The target was the chloroplastic ATP synthase epsilon chain from Chattonellales: MRLNVTINAPDQESWTGQAEKVVLTSSTGQIGILPGHTSMVTTVDPGLILIEKSENEWLPMISFSGIAAVNNDFVQILLTSYEPTLEISEELADEQLKIALNELEESKDDPTANKILLSQQAKTAAARLFGIQILTKKRLPFN

The starting binder was an antibody Fv: VH: QITLKESGPTLVKPTQTLTLTCTVSGFSLALFDVHWIRQPPGKALEWLGVISDYGRTFYNAAFMSRLTITKDNSKNQVVLTMNNMDPVDTATYYCARFAPFESSLDYWGQGTLVTVSS VL: DIQMTQSPSSLSASVGDRVTITCKASQDIFIFIAWYQQKPGKAPKLLIYDAFQRATGVPDRFSGSGYGTDFTFTISSLQPEDIATYFCQQRYEPPFTFGQGTKLEIK

Predicted structure:
């Protein structure tokens, strides 16, 4: 049994595929979905979506806000936007994360800084670094 | 509601084998890794090992020769076995769930104190 | 194995003080460190993951920073309920080792 996954966002091509597992972040925490999961609807928070295509073969995607619905082994994810393919090198992802963290740290004493935006940018940069390490099999999301 | 609970003997004699069972609820062992950690009274946490969602294990080298972790997904149980117990192994033993996005142990059992003495 | 060296081993501070605890990793772990709070007789509770991110439900006074090998955990304004031992843990590669811990006391 396998999950049938679709991901849609405005003005982006749909992503479809089959998966053994889907892991996503909701407002109440991390949710894991296997075939036979009960029906549900949940929010999706910005971060990683992890799609396991086969044992230890994970496809990481960067998601932004949205919802997910699970029914009869169909997982339908509707997002404001997403990055279906990580094309960034680990070196560039690392550098972008350092920059984002520095900006976030400097914002602590700046009353004009948009700290929510800077925090979100740092979280996205962290997700890209982890995602590329998963995609290149340097690390596994599960051991 | 996500829970983990350790169960097993609270008193073990030196040289005996300890067997602890972690019973989980609210998540699937086919999705999440479970770690074992111990804490000797008044001392730091010591990581013992992990069993993955696919059943692969990794052990801390300091305990590797006498440590085994197994699981039964259908029973929601993870089992720790530690051979040749010694009084220095007296500790509170915890099982904990690994959350991959948080890269961390997000839910812990309450722990069970195991005393090793004659 | 990656060793995590935590300092100080203990500290006392007054309510309202800024408290800082550090951990040093023996090799580059990027941001893959977690910070836990352990109150007496209780299991550890996750506070910070990925060096800077607060776990769900964790108050804003708790924060973390750092990259590579040097990491800092901060309580911006110490509260009476923050009496605990604090641990770091690296989450980059097994074995997932812990720091030695920091006992925090209120003056």
């Amino acid at each position: 049994m396998r999950l049938n996954v679709t991901i849609n966002a405005p003005d982006q091509e749909s992503w479809t595929g089959q998966a053994e597992k889907v892991v996503l972040t909701s407002s109440t925490g991390q949710i894991g979905i296997l075939p036979g999961h009960t029906s549900m609807v949940t929010t999706v928070d910005p971060g990683l979506i992890l799609i396991e295509k086969s044992e230890n073969e994970w496809l990481p995607m960067i998601s932004f806000s949205g919802i997910a619905a699970v029914n009869n082994d169909f997982v339908q994810i509707l997002l404001t936007s997403y990055e279906p393919t990580l094309e960034i090198s680990e070196e560039l992802a690392d550098e972008q994360l350092k920059i984002a963290l520095n900006e976030l740290e400097e914002s602590k004493d700046d009353p004009t800084a948009n700290k929510i935006l800077l925090s979100q940018q740092a979280k996205t940069a962290a997700a890209r670094l982890f995602g590329i390490q998963i995609l290149t099999k340097k690390r596994l999301p599960f051991n | 509601q996500i829970t983990l609970k350790e169960s097993g003997p609270t008193l073990v004699k030196p040289t005996q084998t300890l067997t602890l069972t972690c019973t989980v609820s609210g998540f699937s062992l086919a999705l999440f890794d479970v770690h074992w950690i111990r804490q000797p009274p008044g001392k730091a946490l010591e990581w013992l090992g992990v069993i993955s969602d696919y059943g692969r294990t990794f052990y801390n080298a300091a305990f590797m020769s006498r440590l085994t972790i197994t699981k039964d997904n259908s029973k929601n149980q993870v089992v720790l076995t530690m051979n040749n117990m010694d009084p220095v192994d007296t500790a509170t033993y915890y099982c904990a769930r690994f959350a991959p996005f948080e890269s961390s142990l997000d839910y812990w059992g309450q722990g069970t104190l195991v005393t090793v003495s004659s | 194995d990656i060793q995590m060296t935590q300092s100080p081993s203990s500290l006392s501070a007054s309510v309202g003080d800024r408290v800082t605890i550090t951990c040093k990793a023996s090799q580059d772990i990027f941001i893959f460190i977690a910070w836990y709070q352990q109150k007496p007789g209780k299991a550890p509770k996750l506070l910070i993951y990925d060096a800077f991110q607060r776990a769900t439900g964790v108050p804003d006074r708790f924060s973390g920073s750092g990259y590579g090998t040097d990491f800092t955990f901060t309580i911006s304004s110490l509260q009476p309920e923050d009496i605990a031992t604090y641990f770091c843990q690296q989450r980059y590669e097994p074995p997932f080792t812990f720091g030695q811990g920091t006992k925090l006391e209120i003056k």

Residues are numbered sequentially along each chain. Binder residues are marked HC (heavy chain) or LC (light chain), and unmarked residues belong to the target. The HC faced strands around Lys21, Gln30 and Leu50, the LC faced a helical surface including Leu97, Ala126 and Phe130, and both met the C-terminal tail, Arg139 to Asn143. Every structure and outcome described here was predicted by computation rather than measured.

## Design 1: HC S52Y and LC F30Y

HC Ser52 had no stable contact, while LC Phe30 lay against Asp94 and Leu129. The two tyrosines were predicted to make the binder looser than the starting sequence. HC Tyr52 reached Phe142 and Asn143, and LC Tyr30 hydrogen-bonded to Glu90 and Lys138, but LC Tyr92 lost its backbone bond to Arg139. These contacts did not clearly explain the decline.

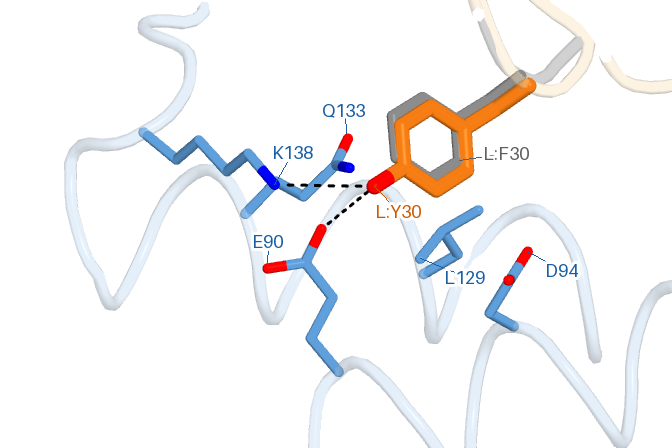
LC F30Y near Glu90 and Lys138, with the old side chain gray, the new one orange and target residues blue. Each close-up shows one of several predicted models, with close polar atoms joined by dashes; the text counts only contacts that most of the models share.

## Design 2: LC F32Y

LC Phe32 rested on Phe130 and Arg139. With tyrosine there, the binder showed a gain in predicted affinity and became the parent sequence. The ring kept both contacts and added a hydrogen bond to Gln133, which probably outweighed the loss of LC contacts elsewhere with Ala126 and Arg139.

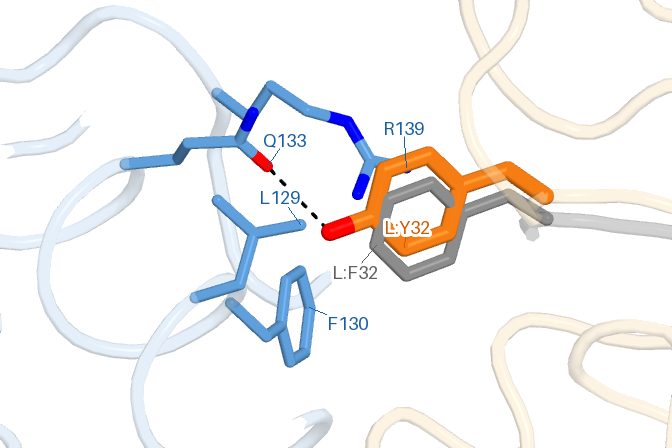
LC F32Y with Phe130, Gln133 and Arg139.

## Design 3: HC D33E

HC Asp33 touched Phe142 and hydrogen-bonded to the Asn143 backbone. After D33E, the binder was expected to bind more loosely. Glutamate only grazed the tail, suggesting that its extra methylene carried the carboxylate out of bonding position.

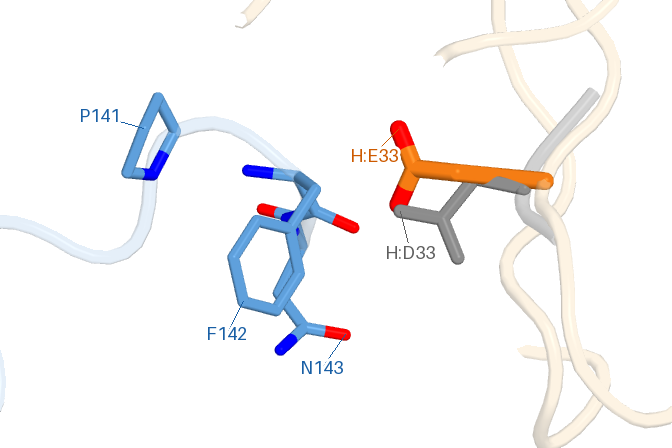
HC D33E beside Pro141, Phe142 and Asn143.

## Design 4: LC Y32L and LC Y92F

Both tyrosines contacted Arg139, and LC Tyr32 also engaged Phe130 and Gln133. The computed interface was far worse than that of the parent sequence. LC Leu32 retained only Phe130, and LC Phe92 had no lasting partner. Losing both the Gln133 bond and the aromatic packing around Arg139 was the likely cause.

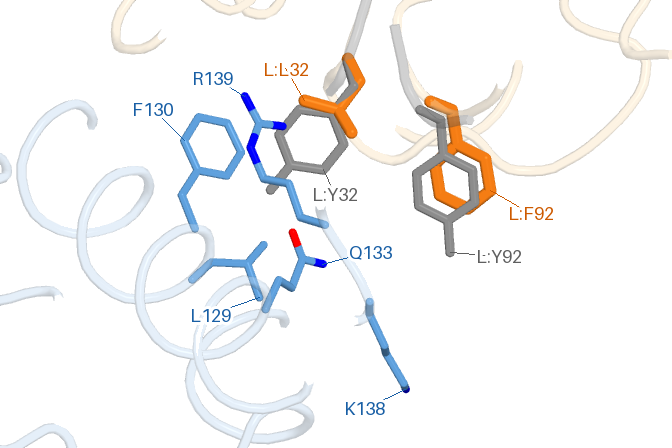
LC Y32L and Y92F with Phe130, Gln133 and Arg139.

## Design 5: HC R56Y and HC P100E

HC Arg56 formed a salt bridge with Glu55, and HC Pro100 touched Gln30 and Pro141. The modeled complex suggested that the pair loosened binding. HC Glu100 hydrogen-bonded to Gln30 and the Phe142 backbone but placed a charge against nonpolar Phe130 and Pro141, while HC Tyr56 gave up the salt bridge. Either could have been costly.

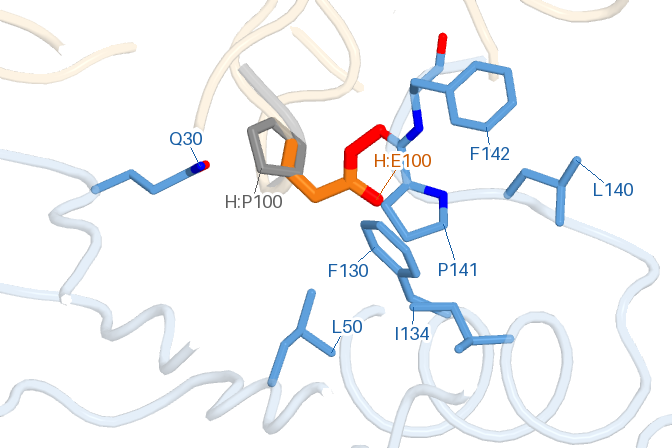
HC P100E among Gln30, Phe130, Pro141 and Phe142.

## Design 6: HC F32R and HC D53K

HC Phe32 brushed Gln30, and HC Asp53 paired with Lys21 while lying near Glu52. This variant was predicted to be a far weaker binder than the parent sequence. It could not be placed reliably on the target, so repulsion between HC Lys53 and Lys21 remained a conjecture.

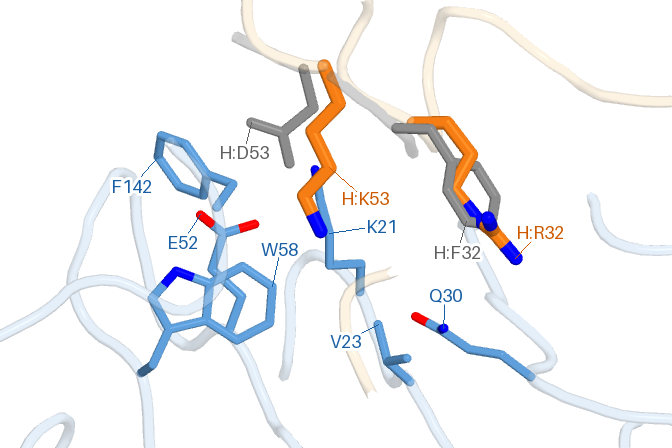
HC D53K and F32R, laid onto the pose of the parent sequence, near Lys21, Gln30 and Glu52.

## Design 7: HC P100L and LC F96Q

HC Pro100 met Gln30 and Pro141, and LC Phe96 met Asn143. The substitutions made a tighter binder in the prediction, and both were carried forward. HC Leu100 bonded through its backbone to Gln30 and lay against Leu50 and Phe130. This hydrophobic fit plausibly compensated for the Asn143 contacts lost by LC Gln96 and HC Asp33.

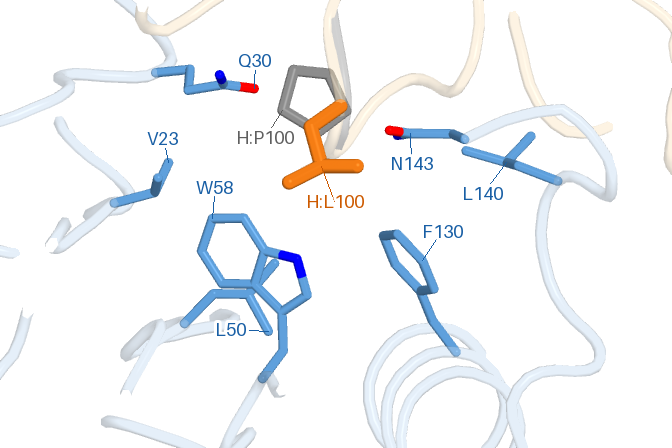
HC P100L with Gln30, Leu50 and Phe130.

## Design 8: LC F30H

LC Phe30 lay on Asp94 and Leu129. Compared with the parent sequence, the histidine variant showed essentially no change in computed affinity. A hydrogen bond to Asp94 replaced the packing, apparently an even exchange.

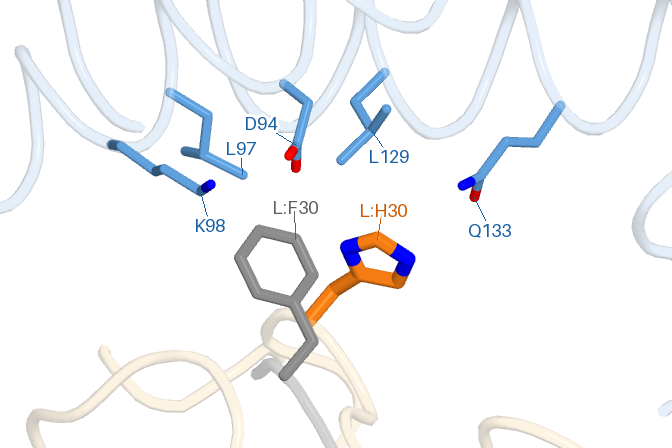
LC F30H near Asp94 and Leu129.

## Design 9: HC R56Y and LC D50Y

HC Arg56 paired with Glu55, whereas LC Asp50 had no consistent partner. After both became tyrosine, the binder was expected to bind much more loosely. HC Tyr56 hydrogen-bonded to Glu55, and LC Tyr50 reached Phe130. The missing charge pair or crowding near Phe130 may have been responsible.

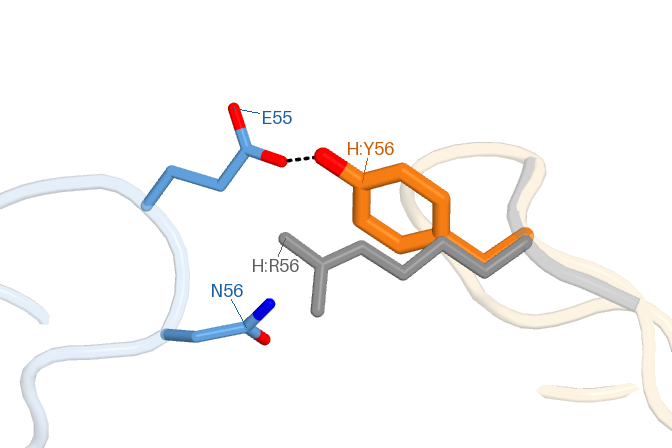
HC R56Y beside Glu55 and Asn56.

## Design 10: HC A30S and LC Q53S

The HC Ala30 backbone bonded to Lys21, and LC Gln53 leaned on Lys123. The predicted interface was about equal to that of the parent sequence. Each serine only skimmed its lysine, suggesting that these contacts were dispensable or offset by added LC packing on Gln133 and Asp94.

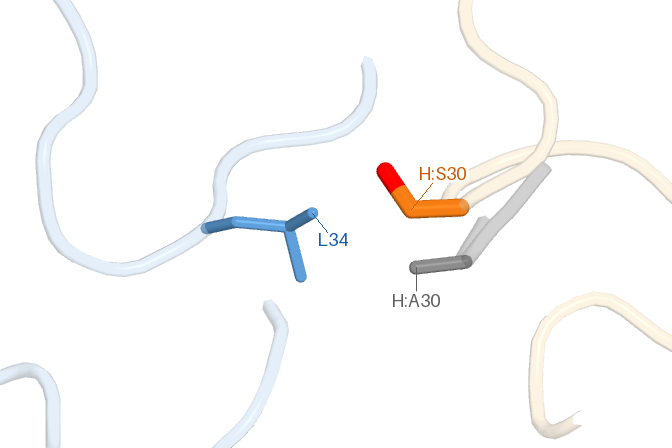
HC A30S near Leu34.

## Design 11: HC F58K and HC F101L

HC Phe58 touched Phe142, while HC Phe101 covered Val23, Leu24, Thr25, Gln30, Leu48 and Leu50. The model suggested that the pair tightened binding, and both entered the parent sequence. The new residues kept the same partners, including a backbone bond to Gln30. LC Arg91 no longer approached the like-charged Arg139, but that also happened in designs 9 and 10, so the contacts left the gain unexplained.

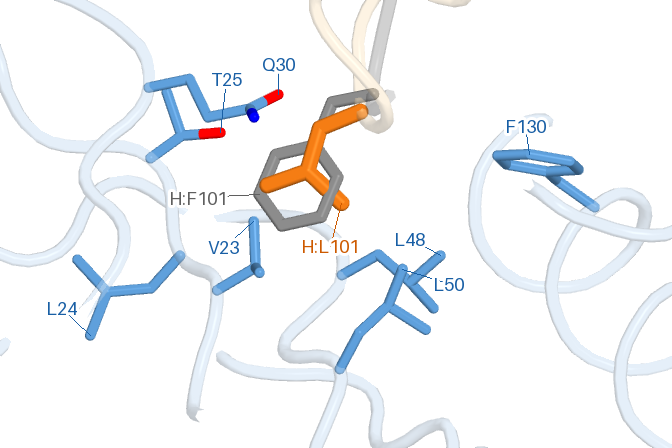
HC F101L with Val23, Gln30, Leu48 and Leu50.

## Design 12: LC F30Y and LC Q53E

LC Phe30 contacted Asp94 and Leu129, and LC Gln53 contacted Lys123. The variant was much like the parent sequence in predicted binding. LC Tyr30 again bonded to Glu90 and Lys138 but left Leu129, and LC Glu53 touched Lys123 without a salt bridge. The new bonds may have merely replaced bonds to water.

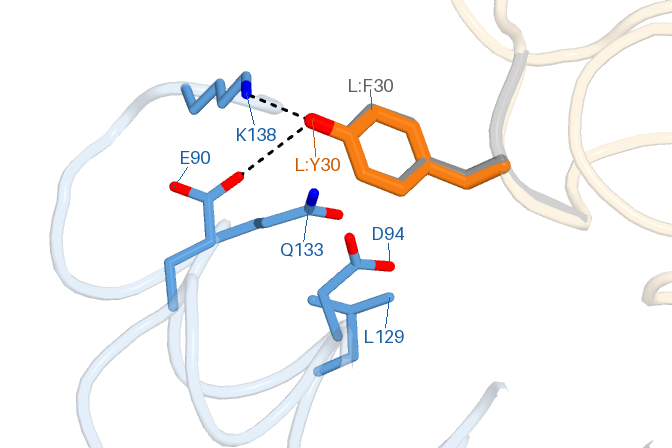
LC F30Y with Glu90, Asp94 and Lys138.

## Design 13: HC D33E and HC E102L

HC Asp33 now only grazed Pro141 and Phe142, as HC Glu102 did Gln30. After these substitutions, the binder was expected to bind as before. Both contacts stayed marginal. Unlike in design 3, D33E had no Asn143 bond to break, which may explain the tolerance.

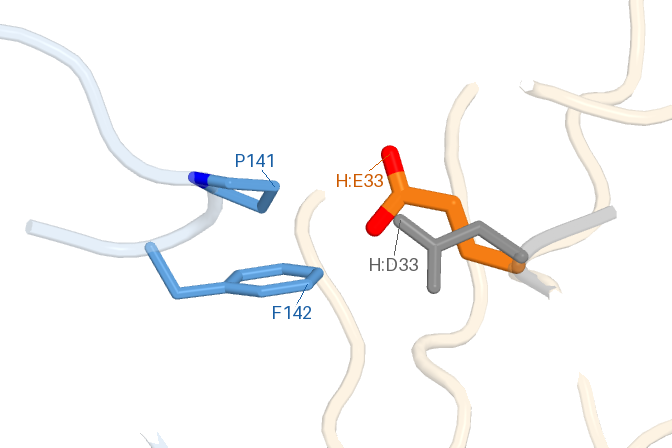
HC D33E near Pro141 and Phe142.

## Design 14: HC D53E and HC T57V

HC Asp53 formed a salt bridge with Lys21, and HC Thr57 scarcely reached Phe142. The computed interface roughly matched that of the parent sequence. HC Glu53 preserved the bridge and HC Val57 stayed peripheral, though HC Tyr54 lost its bond to Glu20. Charge appeared to matter more than length opposite Lys21.

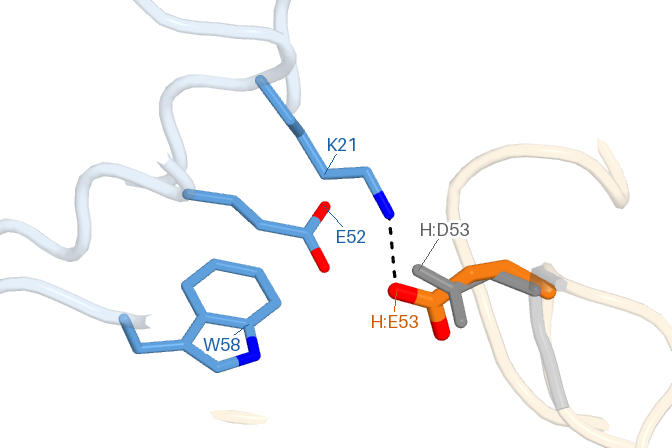
HC D53E with Lys21 and Glu52.

## Design 15: HC R56L and LC F52W

HC Arg56 paired with Glu55, and LC Phe52 sat among Leu101, Leu104, Ala122, Lys123 and Ala126. Modeling indicated that the pair loosened binding. HC Leu56 lost the salt bridge, and LC Trp52 lost Ala126. The bridge was a recurring suspect, although the larger indole may also have fitted less well.

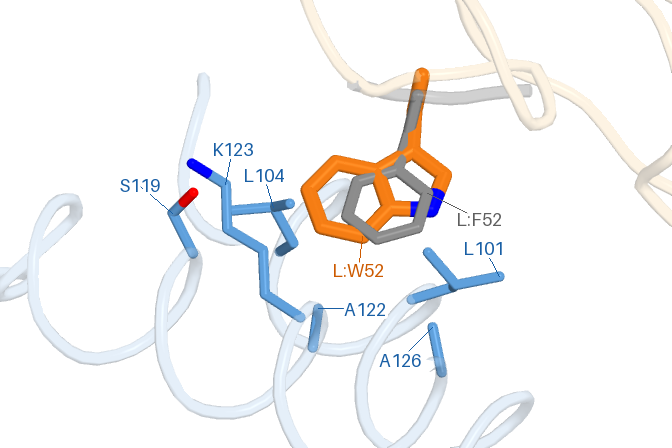
LC F52W among Leu101, Leu104, Ala122 and Ala126.

## Design 16: LC R91T and LC P94Y

LC Arg91 bonded through its backbone to Arg139, and LC Pro94 made no persistent contact. The variant was predicted to be a stronger binder than the parent sequence and replaced it. LC Thr91 kept the bond, LC Tyr94 lay against Leu140 and Phe142, and LC Tyr92 regained its backbone bond to Arg139. Both the nonpolar packing and the removal of a positive charge near Arg139 could have helped.

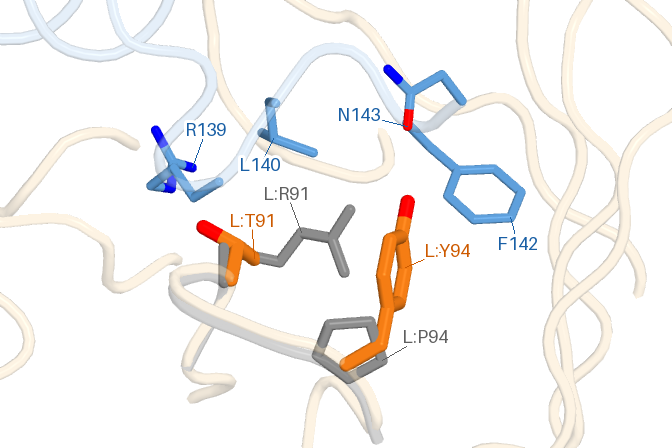
LC P94Y and R91T with Arg139, Leu140 and Phe142.

## Design 17: HC S28D and HC L31F

HC Ser28 brushed Leu34, and HC Leu31 rested on Lys21, Gly32 and Leu34. The binder carrying both substitutions showed no appreciable change in predicted affinity. HC Asp28 packed against Leu34, and HC Phe31 added Val22, Val23 and Ile31. Why this broader contact brought no benefit was unclear.

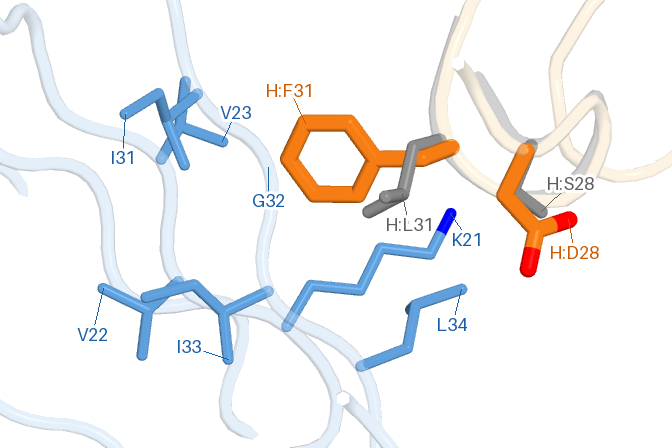
HC L31F and S28D near Lys21, Val23 and Leu34.

## The final sequence and the target's preferences

Design 16 ranked best overall, with predicted binding far better than at the start. It carried HC F58K, P100L and F101L together with LC F32Y, R91T, P94Y and F96Q: VH: QITLKESGPTLVKPTQTLTLTCTVSGFSLALFDVHWIRQPPGKALEWLGVISDYGRTKYNAAFMSRLTITKDNSKNQVVLTMNNMDPVDTATYYCARFALLESSLDYWGQGTLVTVSS VL: DIQMTQSPSSLSASVGDRVTITCKASQDIFIYIAWYQQKPGKAPKLLIYDAFQRATGVPDRFSGSGYGTDFTFTISSLQPEDIATYFCQQTYEYPQTFGQGTKLEIK

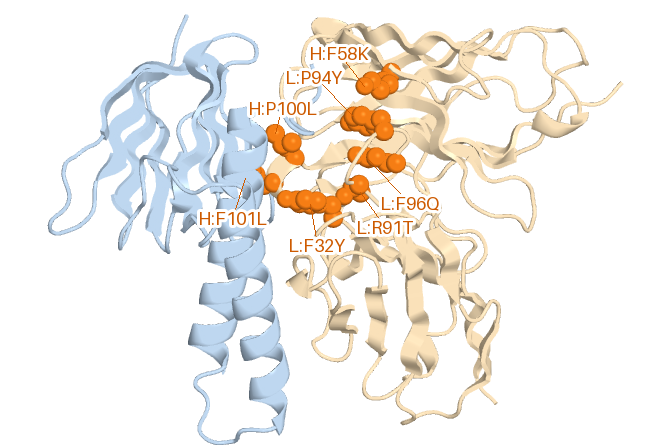
The final complex, with the target pale blue, the binder pale orange and side chains differing from the start as orange spheres.

On the strands, the predictions favored designs with nonpolar HC Leu100 and HC Leu101 over the patch around Leu50, their backbones bonded to Gln30. Nearby, they favored complementary charges: an acid at HC 53 for Lys21 and arginine at HC 56 for Glu55. On the helices and tail, they favored aromatic rings, with LC Phe52 near Leu101 and Ala126, LC Tyr32 bonded to Gln133, LC Tyr92 on Arg139, and LC Tyr94 on Leu140 and Phe142, accompanied by neutral LC Thr91. Among the retained substitutions, only LC F32Y was tested alone.

The predictions disfavored designs that broke either salt bridge, removed the packing around Arg139 or set a charge against Phe130, although each of these changes came paired with another. Extra hydrogen bonds at LC 30 and extra bulk at HC 31 brought no predicted advantage.